The binder covers a mostly helical patch on a DUF4269 domain-containing protein from Epilithimonas, where nonpolar side chains lie among acidic residues and lysines. The binder itself is a 78-residue minibinder.

Target sequence: MNFLNLEYLKNGSEVQKRIFQVLENHQIFQKLKTYNPILAGTFPIEINIEGSDLDIILETDDFEILKKLLIIEFQDQEQFSINLIEINDVESLVCKFQLEEFLVELFAQDRPTHLQNAYLHMIKEFEILEREGDEFRRKIIELKEQGFKTEPAFAKLLGLSGDPHVELLKY

Starting binder sequence: QKEIEKKLAELEKKLEKYIEKNPKEFLQFSEGSFLAFAHKFAKEQGFSKSFIRAIPDDKFDKKLIAFDLEMKEIIKSQ

Predicted starting complex, target first:
Amino acid sequence: MNFLNLEYLKNGSEVQKRIFQVLENHQIFQKLKTYNPILAGTFPIEINIEGSDLDIILETDDFEILKKLLIIEFQDQEQFSINLIEINDVESLVCKFQLEEFLVELFAQDRPTHLQNAYLHMIKEFEILEREGDEFRRKIIELKEQGFKTEPAFAKLLGLSGDPHVELLKY
Amino acid sequence: QKEIEKKLAELEKKLEKYIEKNPKEFLQFSEGSFLAFAHKFAKEQGFSKSFIRAIPDDKFDKKLIAFDLEMKEIIKSQ
């Protein structure tokens, strides 16, 4: 499965086809092309629940220019917000807005998108879902509906101790 | 000051030549994505980060550049 582009959405689930349509209609990946966008999170690997966000990760070495682009392109969208934050001493940008029925979250760091934690976790989680099968998938979704975040839910079912975000990548 | 104006003119010529060779790509940019592309393009052409950040955003304005290209076409057709 190639998650580095959106082609897999075209022939995916009904919600995945809808996501492809929404992202193409608004030219989201085209507008963000300079920043090597990847769709990450739960929709690509089909463990989304009610209220799941569209998570798009970006690579930038210039947060000021990215911020200008995001304001120019998206400031008129409902619930638009943009924040420069620091996560574990790593400068990050978080931008959120409503796009049709989806809440979009853009997350940018000065790292290649295929090396960001969101991508690495998604790939590991996909590999586990393919190996374990449909019953495991249902249990992950059930835990998430009870309020577990994704990585803690995987750690619980796999019997991993410690920080789920660290231990899951080792698995 | 004179050095900055010479560098800006050099960058503008390089960007214009790129656009003339890639008209379909230029048309596909939005205003924001062109701004981001132009900054990346200038960096790839060897201009320093400090110089690029000092350039007014209107020098990378897609609408103004598109208008200038249309004017050249009108003049050429006369």

Every structure and outcome here is a computational prediction, with no laboratory measurement behind it.

At the start, the binder's third helix supplies most of the interface. Its S33 rests against target K31, A36 against T34 and Y35, K40 against T34, L35 against K68, and H39 against I65. Binder S30 and the backbone of G32 hydrogen-bond to target E73. Binder K43, R53 and D57 form salt bridges, pairings of opposite charges, with target D61, D62 and K68 respectively. All replacements are made in the binder.

## Candidate 1: E73K

With E73K present, the binder's hold on the target is predicted to stay about the same. Binder position 73, in the fifth helix, has no steady target contact as glutamate or lysine, which may explain why reversing its charge matters little. Binder S30 stops packing against target K31. The starting design is retained.

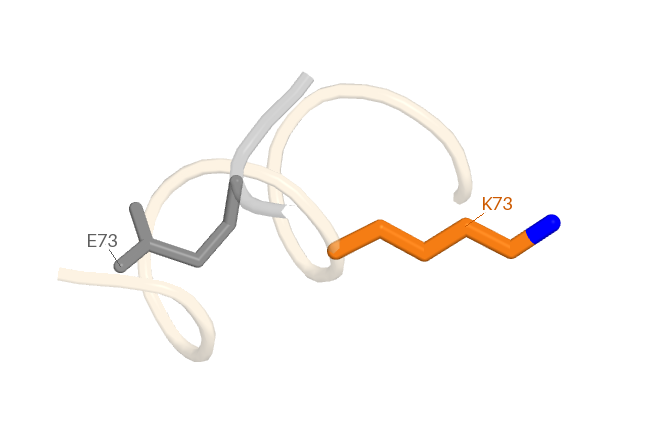
Binder replacement E73K, with the old side chain gray and the new one orange; target residues, blue when shown, are too distant to appear. These views use one predicted model apiece and draw its polar contacts as dashes; the description keeps to bonds found in a majority of the models.

## Candidate 2: S30R, E31K, A36P

The variant with S30R, E31K and A36P is predicted to bind far more weakly than the starting design and is dropped. It cannot be placed confidently on the target, so only the old contacts offer clues. Arginine may disrupt the hydrogen bond from binder S30 to target E73, while proline may distort the third helix where it meets target T34 and Y35. Their effects cannot be separated from the charge reversal at binder position 31.

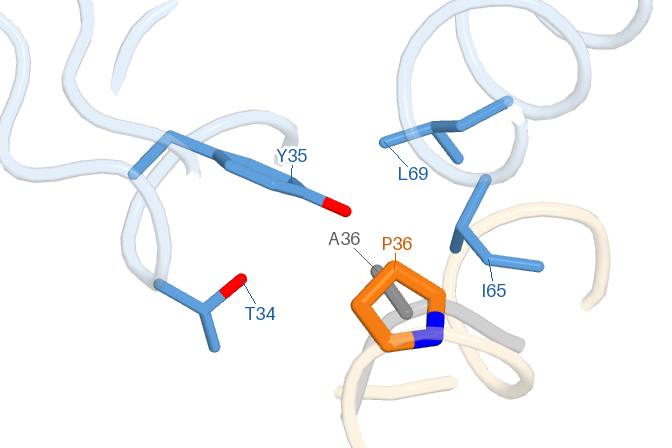
A36P beside target T34, Y35, I65 and L69.

## Candidate 3: E31D, P56K, D57A, F60Y

Together, E31D, P56K, D57A and F60Y stabilize the modelled complex and are carried forward. Binder P56, in the fourth helix, has no lasting target contact, whereas K56 pairs with target D62, packs against E64 and I65, and makes a backbone hydrogen bond to K68. Lysine suits such a site, offering a hydrocarbon stem for packing and a positive tip for acidic neighbours.

In the binder's adjoining loop, A57 gives up the salt bridge to target K68, but binder D58 and D61 now pair with that lysine. Binder position 31 still only grazes the target, position 60 stays clear, and S30 and A36 lose their packing against target K31 and T34 respectively. K56 is a plausible source of the gain, though it is not isolated here.

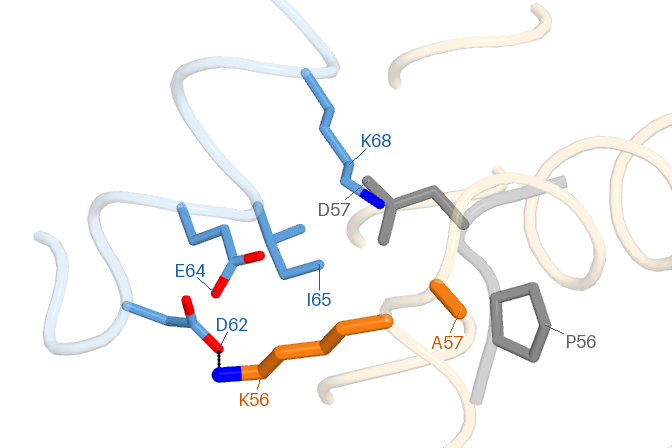
P56K and D57A with target D62, E64, I65 and K68.

## Candidate 4: D31E, A36Q, K43E

Evaluated together, D31E, A36Q and K43E badly hurt predicted binding and are discarded. No reliable complex emerges. Glutamate at binder position 43 would face the like-charged target D61, and glutamine may be too large for the place A36 occupies against target Y35. D31E restores the starting residue.

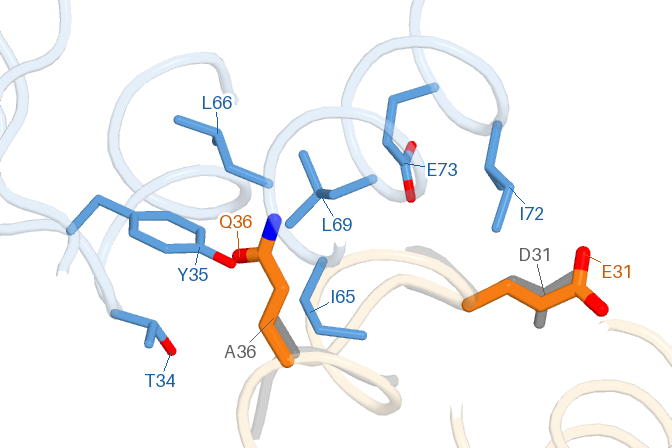
A36Q and D31E near target T34, Y35, L69, I72 and E73.

## Candidate 5: K56I

With K56I present, the binder's hold is expected to loosen greatly, so lysine stays. The variant has no dependable placement. Isoleucine is nonpolar and branched, and cannot reproduce the salt bridge to target D62. This lone replacement shows that binder K56 matters in this design, probably through its charge and reach.

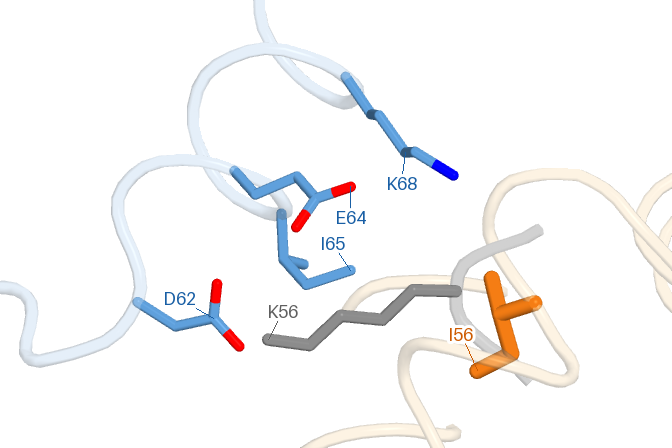
K56I with target D62, E64, I65 and K68.

## Candidate 6: I52R

The I52R variant is a stronger predicted binder than the best design so far and takes its place. Neither side chain at this fourth-helix position steadily touches the target. Binder S30 regains its packing against target K31, but the contacts do not show how arginine helps.

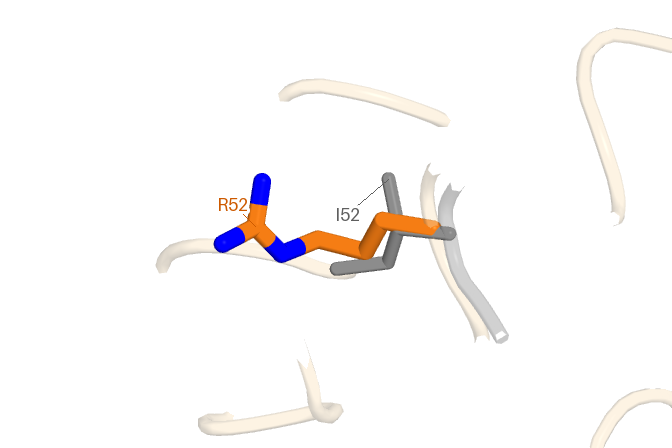
I52R, with no target residue near enough to draw.

## Candidate 7: D31Y, H39V, K43H

The computed outcome of D31Y, H39V and K43H is a much less stable complex, and none is kept. The binder's position becomes uncertain. Valine may not reach target I65 as H39 does, and histidine, mostly uncharged at neutral pH, is a poor substitute for lysine opposite target D61. Tyrosine also adds bulk near target I72 and E73.

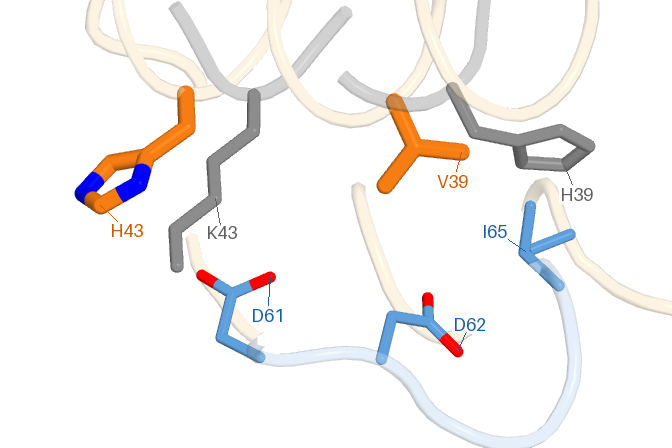
H39V and K43H beside target D61, D62 and I65.

## Candidate 8: E25A, F29L, F37W, D58E

Assessed as a set, E25A, F29L, F37W and D58E sharply reduce predicted binding and are left behind. There is no trustworthy complex to inspect. Glutamate keeps the charge of binder D58, but its extra length may misalign the salt bridge to target K68. Binder E25 and F37 only brush the target and F29 has no steady contact, so altered packing within the binder is another possibility.

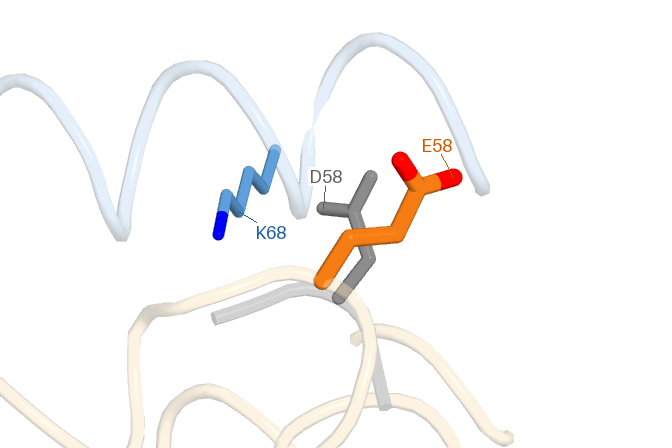
D58E with target K68.

## Candidate 9: K62E

Once K62E is introduced, the binder's hold is predicted to loosen, and the replacement is rejected. Neither residue at this fifth-helix position contacts the target consistently, leaving the loss unexplained. Added negative charge might be unfavourable at a distance from the target's acidic residues.

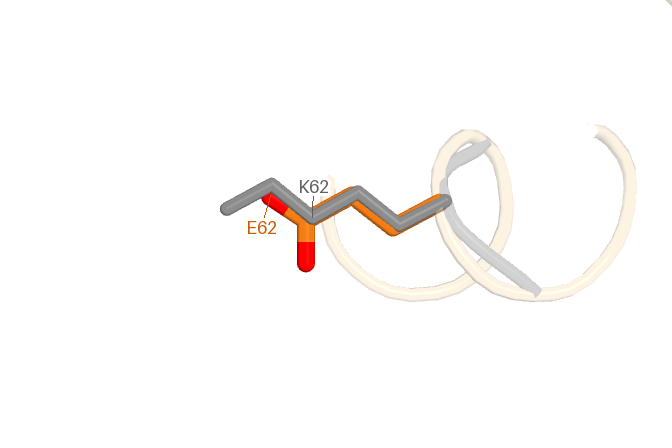
K62E, with no target residue within drawing range.

## Candidate 10: L69R

Set against the best design so far, the L69R variant is an equivalent binder in the prediction and is not adopted. Both leucine and arginine at this fifth-helix site lack a steady target partner, consistent with the small effect.

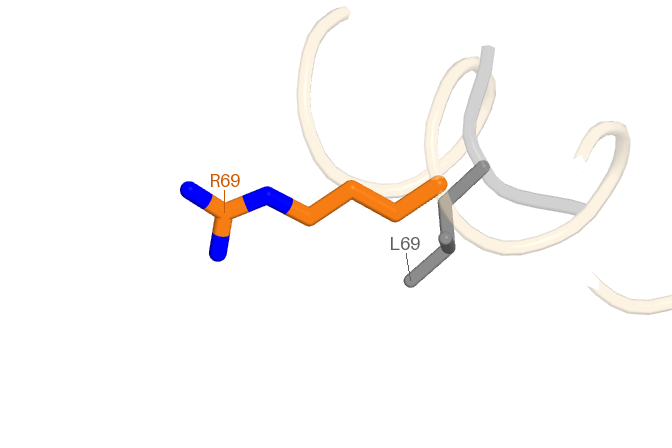
L69R, with no target residue close enough to show.

## Candidate 11: D31Q, L35D, A57L

Combining D31Q, L35D and A57L greatly destabilizes the modelled complex, so all are dropped. No convincing binding arrangement remains. Binder L35 packs against target K68, and although aspartate could in principle attract that lysine, it removes the nonpolar surface and favours helices less. Binder positions 31 and 57 touch the target only lightly, but their larger side chains may share the blame.

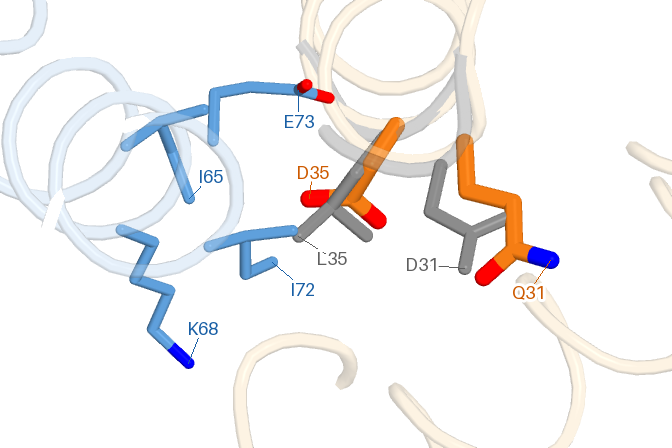
L35D and D31Q with target I65, K68, I72 and E73.

## Candidate 12: A38S, D68Y, K72R

Evaluated jointly, A38S, D68Y and K72R help predicted binding and join the best design so far. Binder position 38 lies in the third helix and the others in the fifth, all without steady target contact before or after. Binder S30 again loses its packing against target K31. The contacts do not account for this gain.

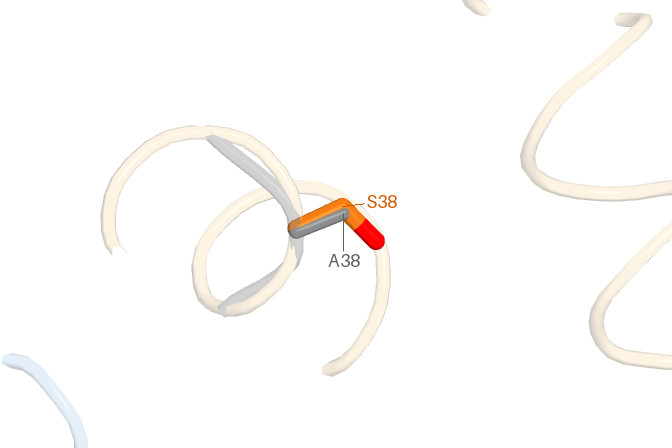
A38S, with no target residue near enough to appear.

## Candidate 13: F37D, K56A

With F37D and K56A in place, the binder's hold is expected to weaken severely, and neither is kept. The complex cannot be modelled with confidence. Alanine lacks the charge to pair with target D62 and the length to pack as lysine does against E64 and I65. Binder F37 merely skims target T34, but exchanging its ring for a charge may unsettle the binder's fold.

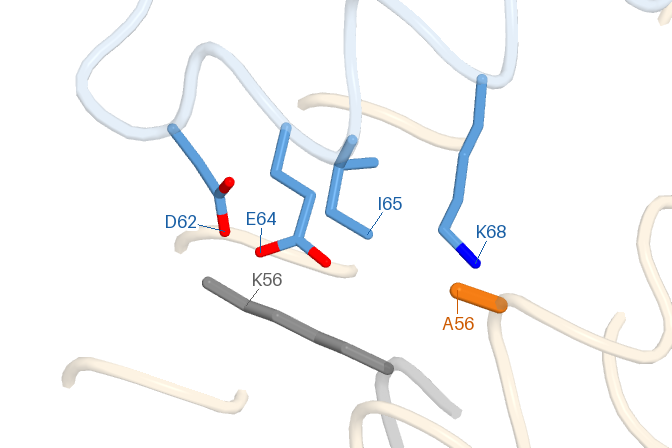
K56A beside target D62, E64, I65 and K68.

## Candidate 14: E25R

The E25R variant is a far weaker predicted binder than the best design so far and is set aside. In that design, second-helix E25 forms a salt bridge with target K33. Arginine would turn attraction into repulsion, a likely reason why the variant finds no reliable placement.

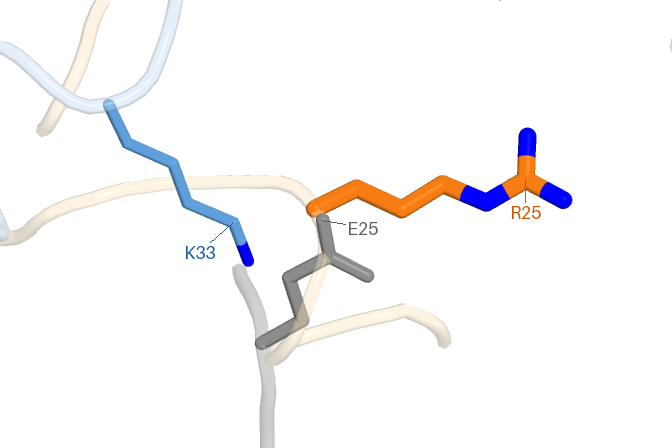
E25R with target K33.

## Candidate 15: D61T, L69R

The computed outcome of D61T with L69R is a more stable complex, and both are carried forward. Binder D61, in the fifth helix, packs and pairs with target K68, whereas T61 scarcely reaches it. Binder D58 still pairs with that lysine, perhaps making the lost bridge dispensable, and A36 regains its packing against target T34. Binder R69 stays off the interface. Its neutral result earlier points toward D61T, but the surrounding design has since changed.

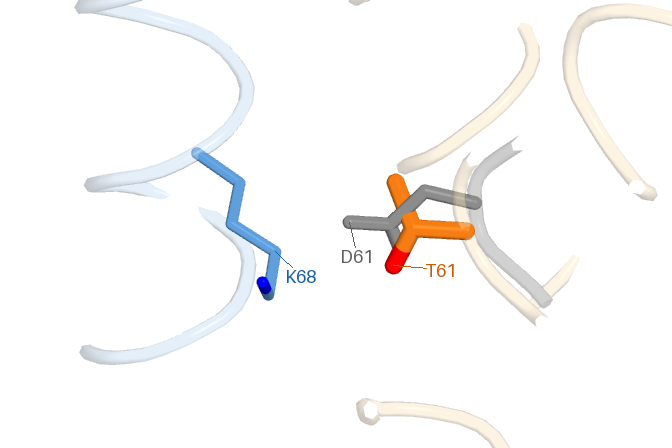
D61T beside target K68.

## Candidate 16: A36S, K56E, D58L

Tested together, A36S, K56E and D58L greatly impair predicted binding and are discarded. With no credible new complex, the explanation is inferred: binder E56 would repel target D62 and E64, L58 cannot form a salt bridge with target K68, and S36 brings a hydroxyl into the packing against target T34 and Y35.

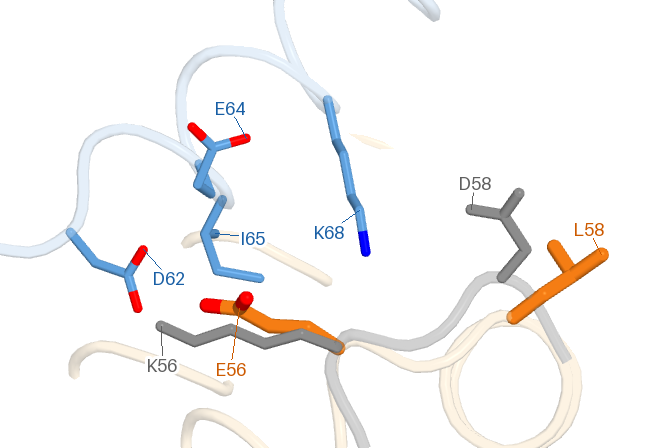
K56E and D58L with target D62, E64, I65 and K68.

## Candidate 17: S33L, A36V, K56N, D58G

Given S33L, A36V, K56N and D58G, the binder's hold is predicted to loosen drastically, and the set is rejected. Its placement is again unresolved. Binder N56 and G58 lack the charges that pair with target D62 and K68, while the larger L33 and V36 may crowd target K31, T34 and Y35.

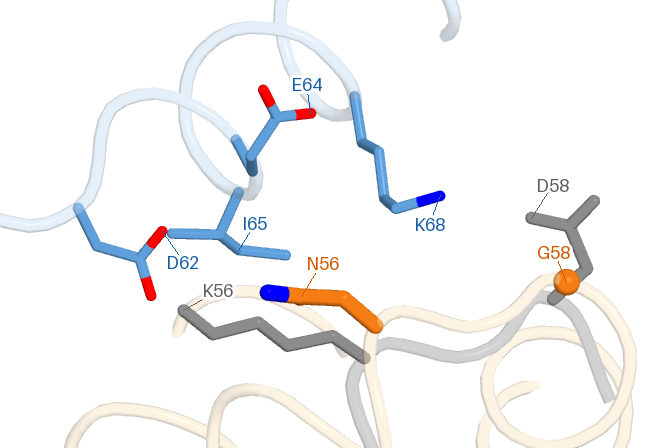
K56N and D58G with target D62, E64, I65 and K68.

## What the predictions favour

Candidate 15 is the best design overall, with far better predicted binding than the start. It carries E31D, A38S, I52R, P56K, D57A, F60Y, D61T, D68Y, L69R and K72R.

Final binder sequence: QKEIEKKLAELEKKLEKYIEKNPKEFLQFSDGSFLAFSHKFAKEQGFSKSFRRAIKADKYTKKLIAFYREMREIIKSQ

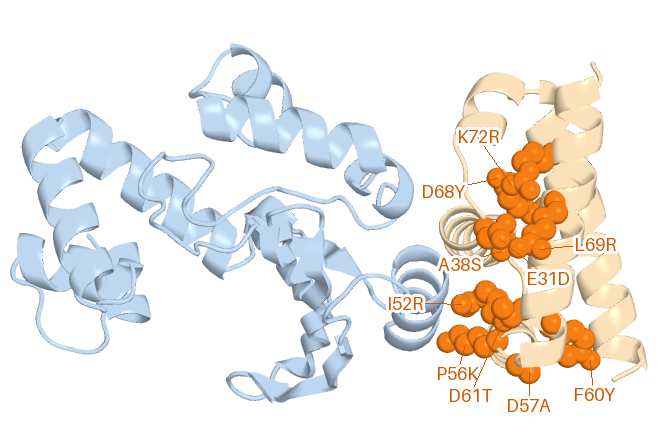
The final complex, with the target pale blue, the binder pale orange and side chains that differ from the start as orange spheres.

The predictions favour matched charges: binder lysines at 43 and 56 facing target D61 and D62, and an aspartate at 58 facing target K68. Single replacements give the clearest support to keeping binder K56, which also packs against target E64 and I65, along with E25 and, away from the interface, K62.

In and beside the third helix, they favour small binder residues at S30 and G32 for hydrogen bonds to target E73, and at S33 and A36 for close packing. The larger L35, H39 and K40 reach target K68, I65 and T34 respectively. These preferences rest on contacts and grouped replacements, so they are less certain.

The predictions argue against removing the lysine at binder position 56 or reversing the charge at 25 or 62. More tentatively, they disfavour losing the charge at 43 or 58, an acid at 35, and proline or added bulk at 36.